A tryptophan on a surface loop, surrounded by aspartates and hydrophobic side chains, marks this site on the mitotic checkpoint protein BUB3.3 of Arabidopsis thaliana. The binder is a 121-residue nanobody. Every structure and outcome here is computed, and none is measured.

Target sequence: MSGDRLEFENPIEDAVSRLRFSPQSNNLLVASWDSYLRLYDVESSSLSLELNSQAALLDCCFENESTSFTSGSDGFIRRYDLNAGTVDTIGRHDDISTSIVYSYEKGEVISTGFDEKIKFWDTRQRESLVFSTDAGGAVGCVTVSGNNLVVCVDASMHIYDLRNLDEAFQSYASQVEVPIRCITSVPYSRGYAVGSVDGRVAVDFPNTSCSSEIKYSFRCHPKSRNGRLDGVCINAIEFSPCGSGTFVTGDNEGYVISWNAKSRRRLNELPRYSNSIASLAFDHTGELLAIASSHTYQDAKEKEEAPQVFIHRL

Starting nanobody: QVQLQESGGGLVQPGGSLRLSCAASGFTFSSYAMSWVRQAPGEGREWVSSISWSGGSTYYADSVKGRFTIARDNVKNTLYLLMDSLKSDDTAVYYCAKHKYGLPWSRFDYWGQGTQVTVSS

Structure prediction before any mutation:
Amino acid sequence: MSGDRLEFENPIEDAVSRLRFSPQSNNLLVASWDSYLRLYDVESSSLSLELNSQAALLDCCFENESTSFTSGSDGFIRRYDLNAGTVDTIGRHDDISTSIVYSYEKGEVISTGFDEKIKFWDTRQRESLVFSTDAGGAVGCVTVSGNNLVVCVDASMHIYDLRNLDEAFQSYASQVEVPIRCITSVPYSRGYAVGSVDGRVAVDFPNTSCSSEIKYSFRCHPKSRNGRLDGVCINAIEFSPCGSGTFVTGDNEGYVISWNAKSRRRLNELPRYSNSIASLAFDHTGELLAIASSHTYQDAKEKEEAPQVFIHRL
Amino acid sequence: QVQLQESGGGLVQPGGSLRLSCAASGFTFSSYAMSWVRQAPGEGREWVSSISWSGGSTYYADSVKGRFTIARDNVKNTLYLLMDSLKSDDTAVYYCAKHKYGLPWSRFDYWGQGTQVTVSS
């Protein structure tokens, strides 16, 4: 296992669902099924705050250094004042809310849930649901980049234009042809990288007219490796912010692997972690990688050893 | 205090139907996923069915799929299991179980006392 293990005042007692670095600092959010949202200052190696809720937290995001949000198993969307150390609810899905992201372009919080809705919340207005639309099916994962919101339903990307939400989403079939487990935006293009439930990565370019933007896919564990690594779910995929084309994948067998999307090469593999890799996050400089070694409840083969969070210096 | 009270069990012939109920109190029922779990004589507990906090997502063991229907009434704080086309293999004590969270795959934290279902011919 690589990196420095984080320690918390209240030990993590259930799955880590999401790690998020602040876009401006080395503050790290840790969302857990144990109902705590934790804020860790990685620069000072200290826990800044732990806020308990009444539900498993399934995703989190920063608005800014003082405000964050979670989605939860009870469908509530919660707003956290990170300076005051308080939490309140701003709204609710009609079932479990699985994903939450912040759109800096729109200044809005975007959540998805098992009610098959995408809901938009305006942080400048109290308890303000400003828009709701159909996701087109059960959402597996979400990303936002500029004016595009991408919601993954089975093997398809449902792409919404945030400037024109009244129009129907555009459906784009991913090369993986099986359910998409994770998605991230390619930072230097209009592309998206996806990881599948069966261990594949695809880099796709919906609606590209650029002939140099050629989609491709590969398996994270080639068949020449032991056959028991076939079909290992890719739980996390994240690009380094530094623009080199480096991205990392984390899977259900505890492997963290780095790749280069431009050269299409495998770069490095960290020593195997004890649990699945539930989440990965780069800090805003690309010098730090946060790694959650934790079960995800998404695969029956997962080990359920104590969840741990590591900071790996690159 | 969390309390789960099952009712509606009994003796029924193969092919018959029963409706189990579980009255819930002592917690905010509408915030938690619920399940039915059964235990046949001399066997371990077998998961039967689960339902999300809203009732919008339901799940069934392969052995009961198509024959059993789980439902909940969040106004009456009651969980139901409608059992159709009963077989002798369905003979068991049926337990109502509360999940720790609103998710139907999370761990259980409280159980009812159970109700006996006997399918006999």

Numbering runs sequentially along each chain. In the starting model, binder S52, S54 and S57 in CDR2 hydrogen-bond to target D95. In CDR3, binder Y101, L103 and W105 gather around the tryptophan, target W33, while binder R107 forms salt bridges with target D14 and E304. Each candidate is made from and compared with the reference, the best design so far.

## Candidate 1: K100S/Y110V

For the nanobody in complex with BUB3.3, K100S/Y110V is predicted to enhance affinity slightly, and it becomes the reference. Neither CDR3 position holds a lasting target contact before or after. Binder R107, however, gains a hydrogen bond to target H295 and rests against target Y297, so the benefit may come indirectly from a shift in the loop.

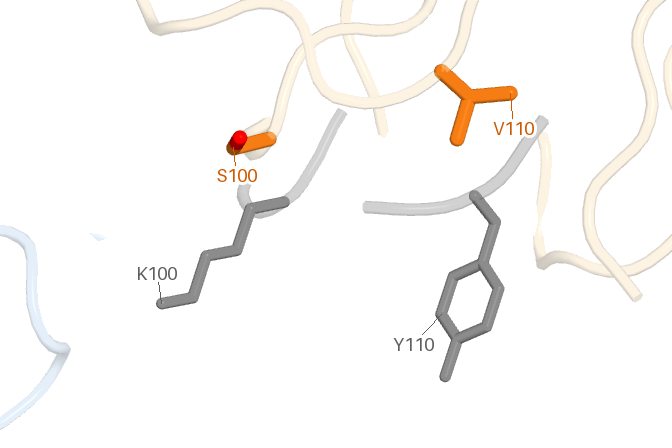
K100S/Y110V, with old side chains gray and new ones orange; target residues, blue in close-ups, are too distant to appear here. Only one of the repeated predictions is pictured each time, with dashes for its possible hydrogen bonds; only those that persist from model to model count as bonds in the text.

## Candidate 2: H99L/V110Y

According to the prediction, H99L/V110Y binds far worse than the reference, so it is dropped. Neither residue steadily touches the target beforehand, and the mutant cannot be placed reliably. Since the starting nanobody accommodates Y110, suspicion falls on losing binder H99, which may support the shape of CDR3.

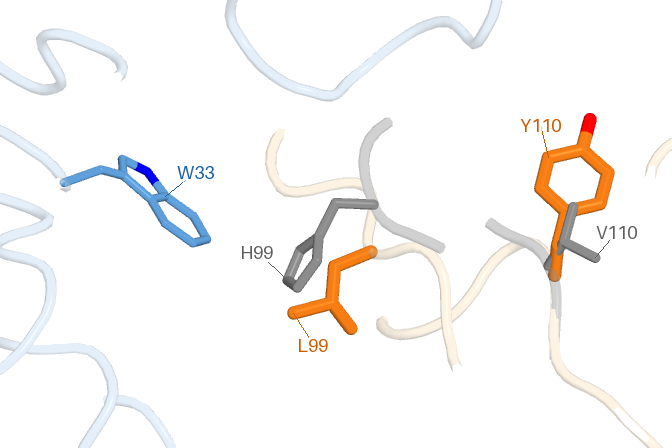
H99L/V110Y near target W33, with the old binder laid onto the new pose.

## Candidate 3: L103V/S106A

L103V/S106A is expected to strengthen the complex and is carried forward. The shorter binder V103 keeps target W33, S73 and I96 but no longer reaches L58. Binder A106 only grazes target W33 and Y297, whereas the serine lay against W33, and binder W105 also loses its packing there. These thinner contacts do not explain the gain.

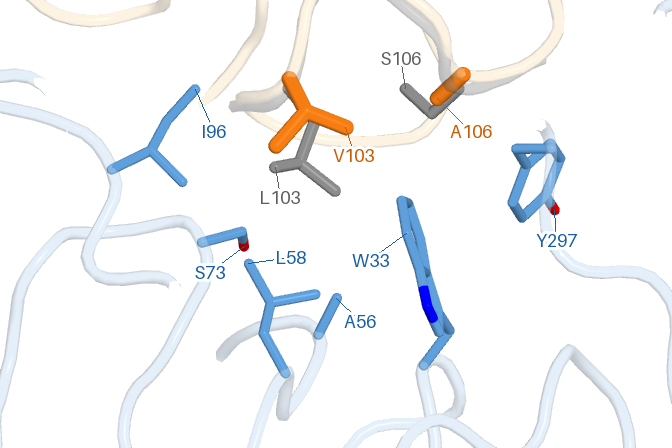
L103V/S106A among target W33, L58, S73, I96 and Y297.

## Candidate 4: V103F/A106S/V110Y

With V103F/A106S/V110Y, the modelled complex probably weakens, and the reference stands. The larger binder F103 adds target A56 and L58 to its contacts, but binder S106 and Y110 have no stable partner, and binder R107 loses its hydrogen bond to target H295 and its packing against Y297. Covering more of the hydrophobic patch does not guarantee a better design.

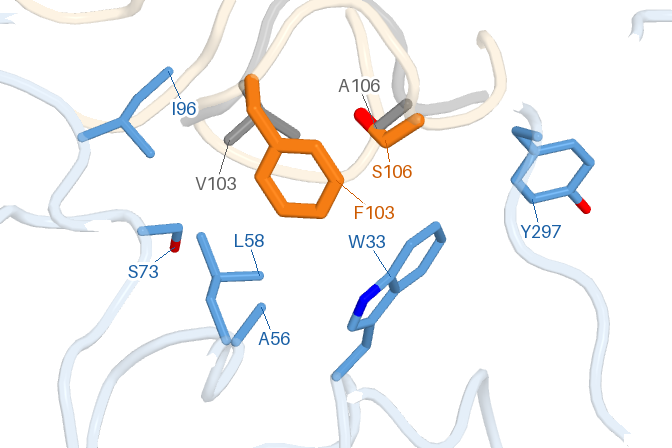
V103F/A106S with target W33, A56, L58, S73, I96 and Y297.

## Candidate 5: V103L/A106Q/V110Y

The computed effect of V103L/A106Q/V110Y is favorable for binding, making this the reference. Binder L103 reaches target A56 and L58 in addition to the valine's partners, while binder Y110 stays out of contact.

Binder Q106 has the length and amide group that alanine lacks. It lies against target W33 and hydrogen-bonds to that residue's backbone and to target D14. Binder Y101 gives up those same bonds and now meets target D34 and S35, and binder W53 gains a bond to the backbone of target D74. The glutamine plausibly contributes, though it is not tested alone.

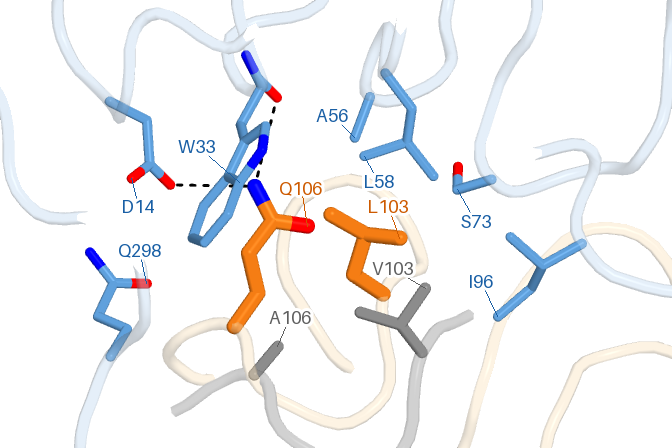
V103L/A106Q with target D14, W33, A56, L58, S73 and I96.

## Candidate 6: Y59W/S100K/Q106S

In the model, Y59W/S100K/Q106S is probably an affinity-reducing change, and it is set aside. Binder W59 settles against target F114, which the tyrosine only brushed, and binder position 100 still just grazes target D14. Binder S106 loses the glutamine's bonds to target D14 and W33. Binder R107 gains a salt bridge to target E304, but CDR2 sheds hydrogen bonds to target D74, D94 and D95, so the polar losses may outweigh the gains.

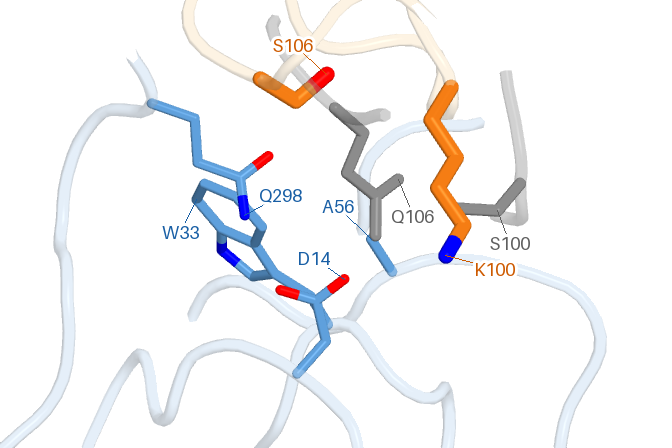
S100K/Q106S beside target D14, W33, A56 and Q298.

## Candidate 7: S31T/Q106S

The prediction has S31T/Q106S binding far worse than the reference, which is retained. In CDR1, binder T31 loses the serine's faint contact with target D74. Binder S106 still leans on target W33 but makes neither of the glutamine's hydrogen bonds. Binder Y101 reclaims them, apparently without making up the loss.

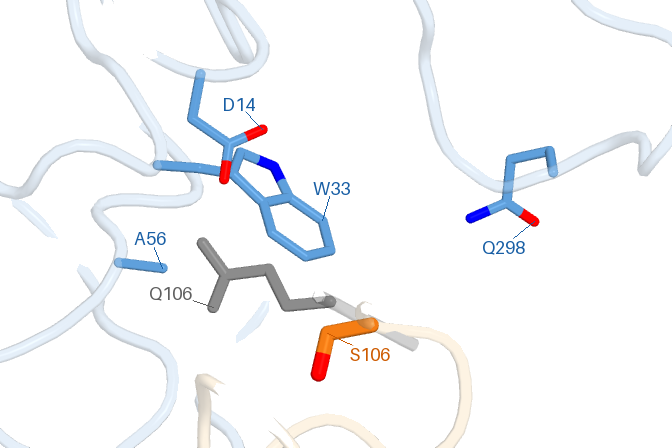
Q106S with target D14, W33, A56 and Q298.

## Candidate 8: S30T/Q106S

S30T/Q106S is expected to weaken the complex greatly and is not kept. Binder T30 gains a hydrogen bond from its backbone to target R92, previously a marginal contact, yet binder S106 only skims target W33. With a different CDR1 partner giving a similar result, the shared Q106S is the likelier cause.

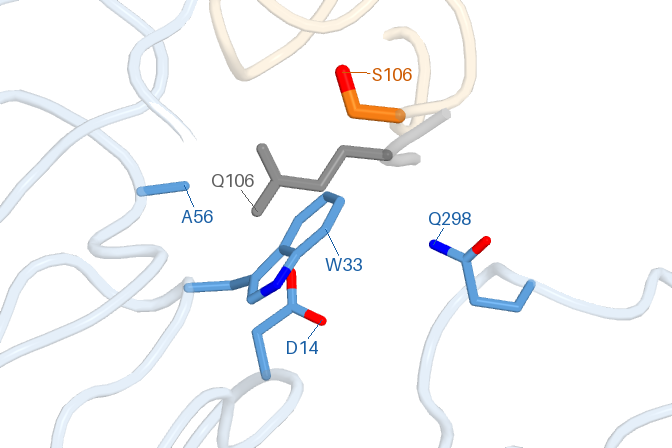
Q106S near target D14, W33, A56 and Q298.

## Candidate 9: S100A/Q106S

Owing to S100A/Q106S, the predicted complex weakens sharply, and the reference is unchanged. Beforehand, binder S100 lightly touches target D14 and binder Q106 bonds to it. Afterwards the pose is too uncertain to read. The result adds to the case against serine at 106 in this background, although S100A may share the blame.

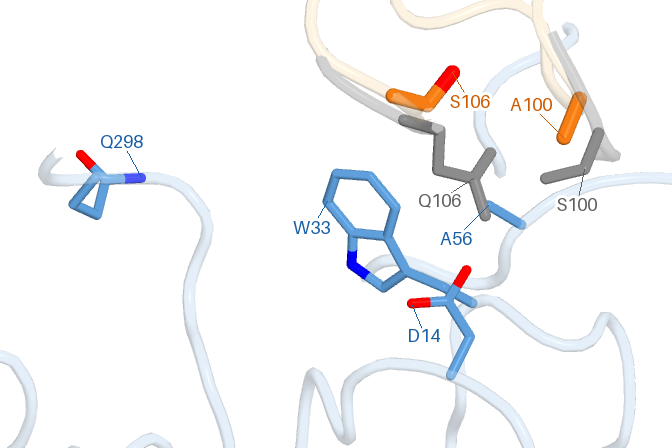
S100A/Q106S with target D14, W33, A56 and Q298.

## Candidate 10: G56K/Y59F/S100K/L103I/Q106A

The computed effect of G56K/Y59F/S100K/L103I/Q106A is strongly favorable for binding, and all five mutations enter the reference. Where glycine only grazed target D95, binder K56 lies along target D115 and E116. Its positive charge should suit this acidic pair, though no salt bridge appears. Binder F59 closes onto target F114, as does binder S57, which also hydrogen-bonds to that residue's backbone.

In CDR3, binder K100 remains marginal to target D14, binder I103 keeps only target W33 and S73, and binder A106 rests on W33 without the glutamine's bonds. Glutamine is therefore dispensable in this combination. The broader CDR2 contact may drive the gain, but no single mutation can be credited.

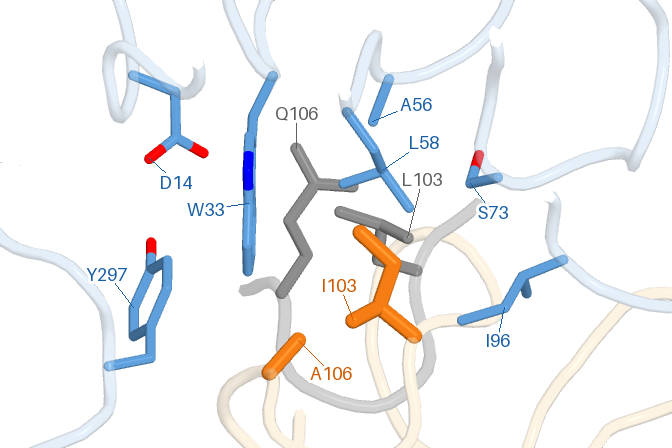
L103I/Q106A among target D14, W33, L58, S73, I96 and Y297.

## Candidate 11: F27G/K65R

F27G/K65R is a slightly affinity-enhancing change in the model and is adopted. Binder position 27 in CDR1 and position 65 in the framework make no persistent target contact in either form, so the interface offers no explanation.

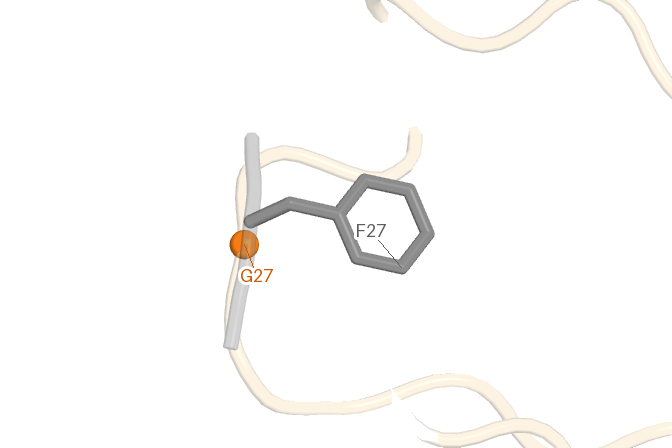
F27G, with no target residue near enough to be drawn.

## Candidate 12: S57V

According to the prediction, S57V binds about as well as the reference, which keeps its serine. Binder V57 cannot make the hydroxyl's hydrogen bond to the backbone of target F114, but it stays against that residue and adds target A138. Extra nonpolar contact seems to offset the lost bond.

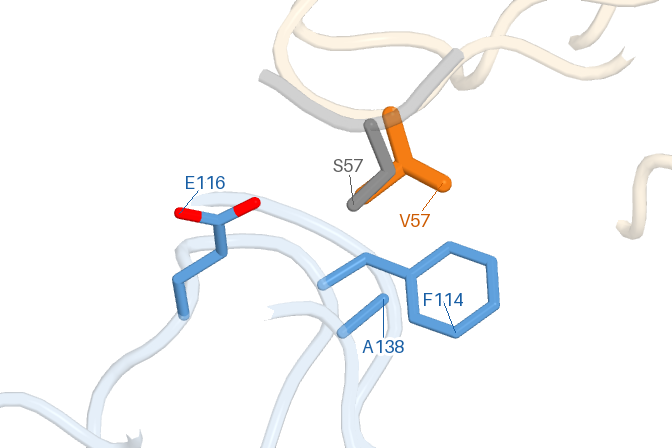
S57V beside target F114, E116 and A138.

## Candidate 13: S54W/W105Q

S54W/W105Q is expected to weaken the complex severely and is discarded. Binder W105 spans target W33, I96, F114 and Y297. Glutamine keeps only Y297 from this group and adds a main-chain hydrogen bond with target Q298. Binder W54 spreads over target D94, D95 and D115 but loses the serine's side-chain bond to D95. Removing a large ring from a hydrophobic cluster is a likely cost, although either mutation could be responsible.

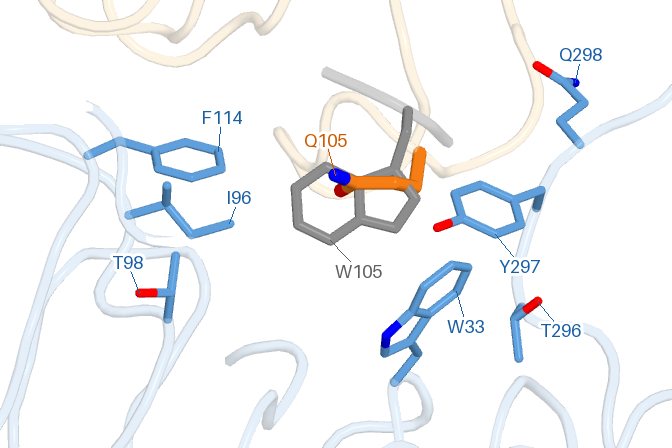
W105Q with target W33, I96, F114, Y297 and Q298.

## Candidate 14: R107Y

With R107Y, the modelled complex holds about as well as before, and arginine stays in the reference. Binder Y107 lies against target Y297 and E304 as the arginine does, but without the salt bridge to E304. This suggests that a positive charge is not essential here.

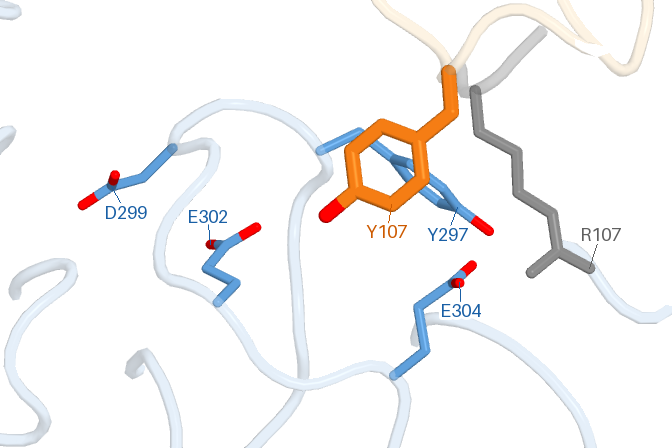
R107Y beside target Y297, D299, E302 and E304.

## What the predictions favor

The best design is candidate 11, which is predicted to bind far better than the starting nanobody and has a confidently modelled interface. It differs from the start by F27G/G56K/Y59F/K65R/L103I/S106A.

Final sequence: QVQLQESGGGLVQPGGSLRLSCAASGGTFSSYAMSWVRQAPGEGREWVSSISWSGKSTFYADSVRGRFTIARDNVKNTLYLLMDSLKSDDTAVYYCAKHKYGIPWARFDYWGQGTQVTVSS

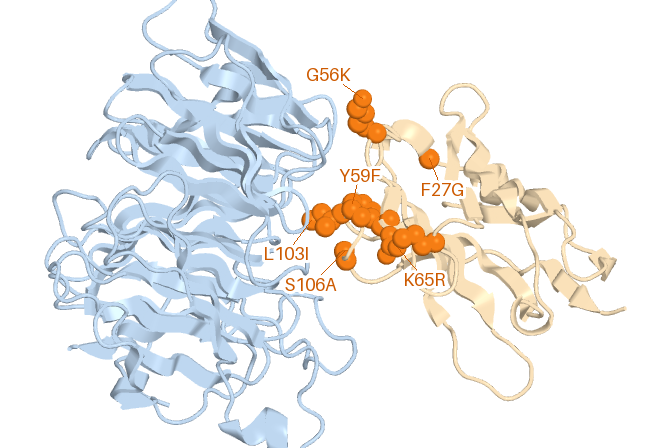
The whole final complex, with the target pale blue, the binder pale orange and side chains that differ from the start as orange spheres.

The predictions favor a CDR3 that encloses target W33, using aromatic rings at binder positions 101 and 105 and an aliphatic side chain at 103. Alanine or glutamine at binder position 106 features in improved designs, and either arginine or tyrosine at 107 serves against target Y297 and E304.

In CDR2, the favored design offers small hydroxyl side chains at 52 and 54 to target D95, with binder W53 lying across the neighboring aspartates. It places lysine at 56 beside target D115 and E116, and phenylalanine at 59 against target F114, where serine or valine at 57 also fits.

The predictions argue against putting serine back at binder position 106 and suggest caution with phenylalanine at 103 or with replacing binder H99, S54 or W105. Each of these warnings rests on mutations made in combination.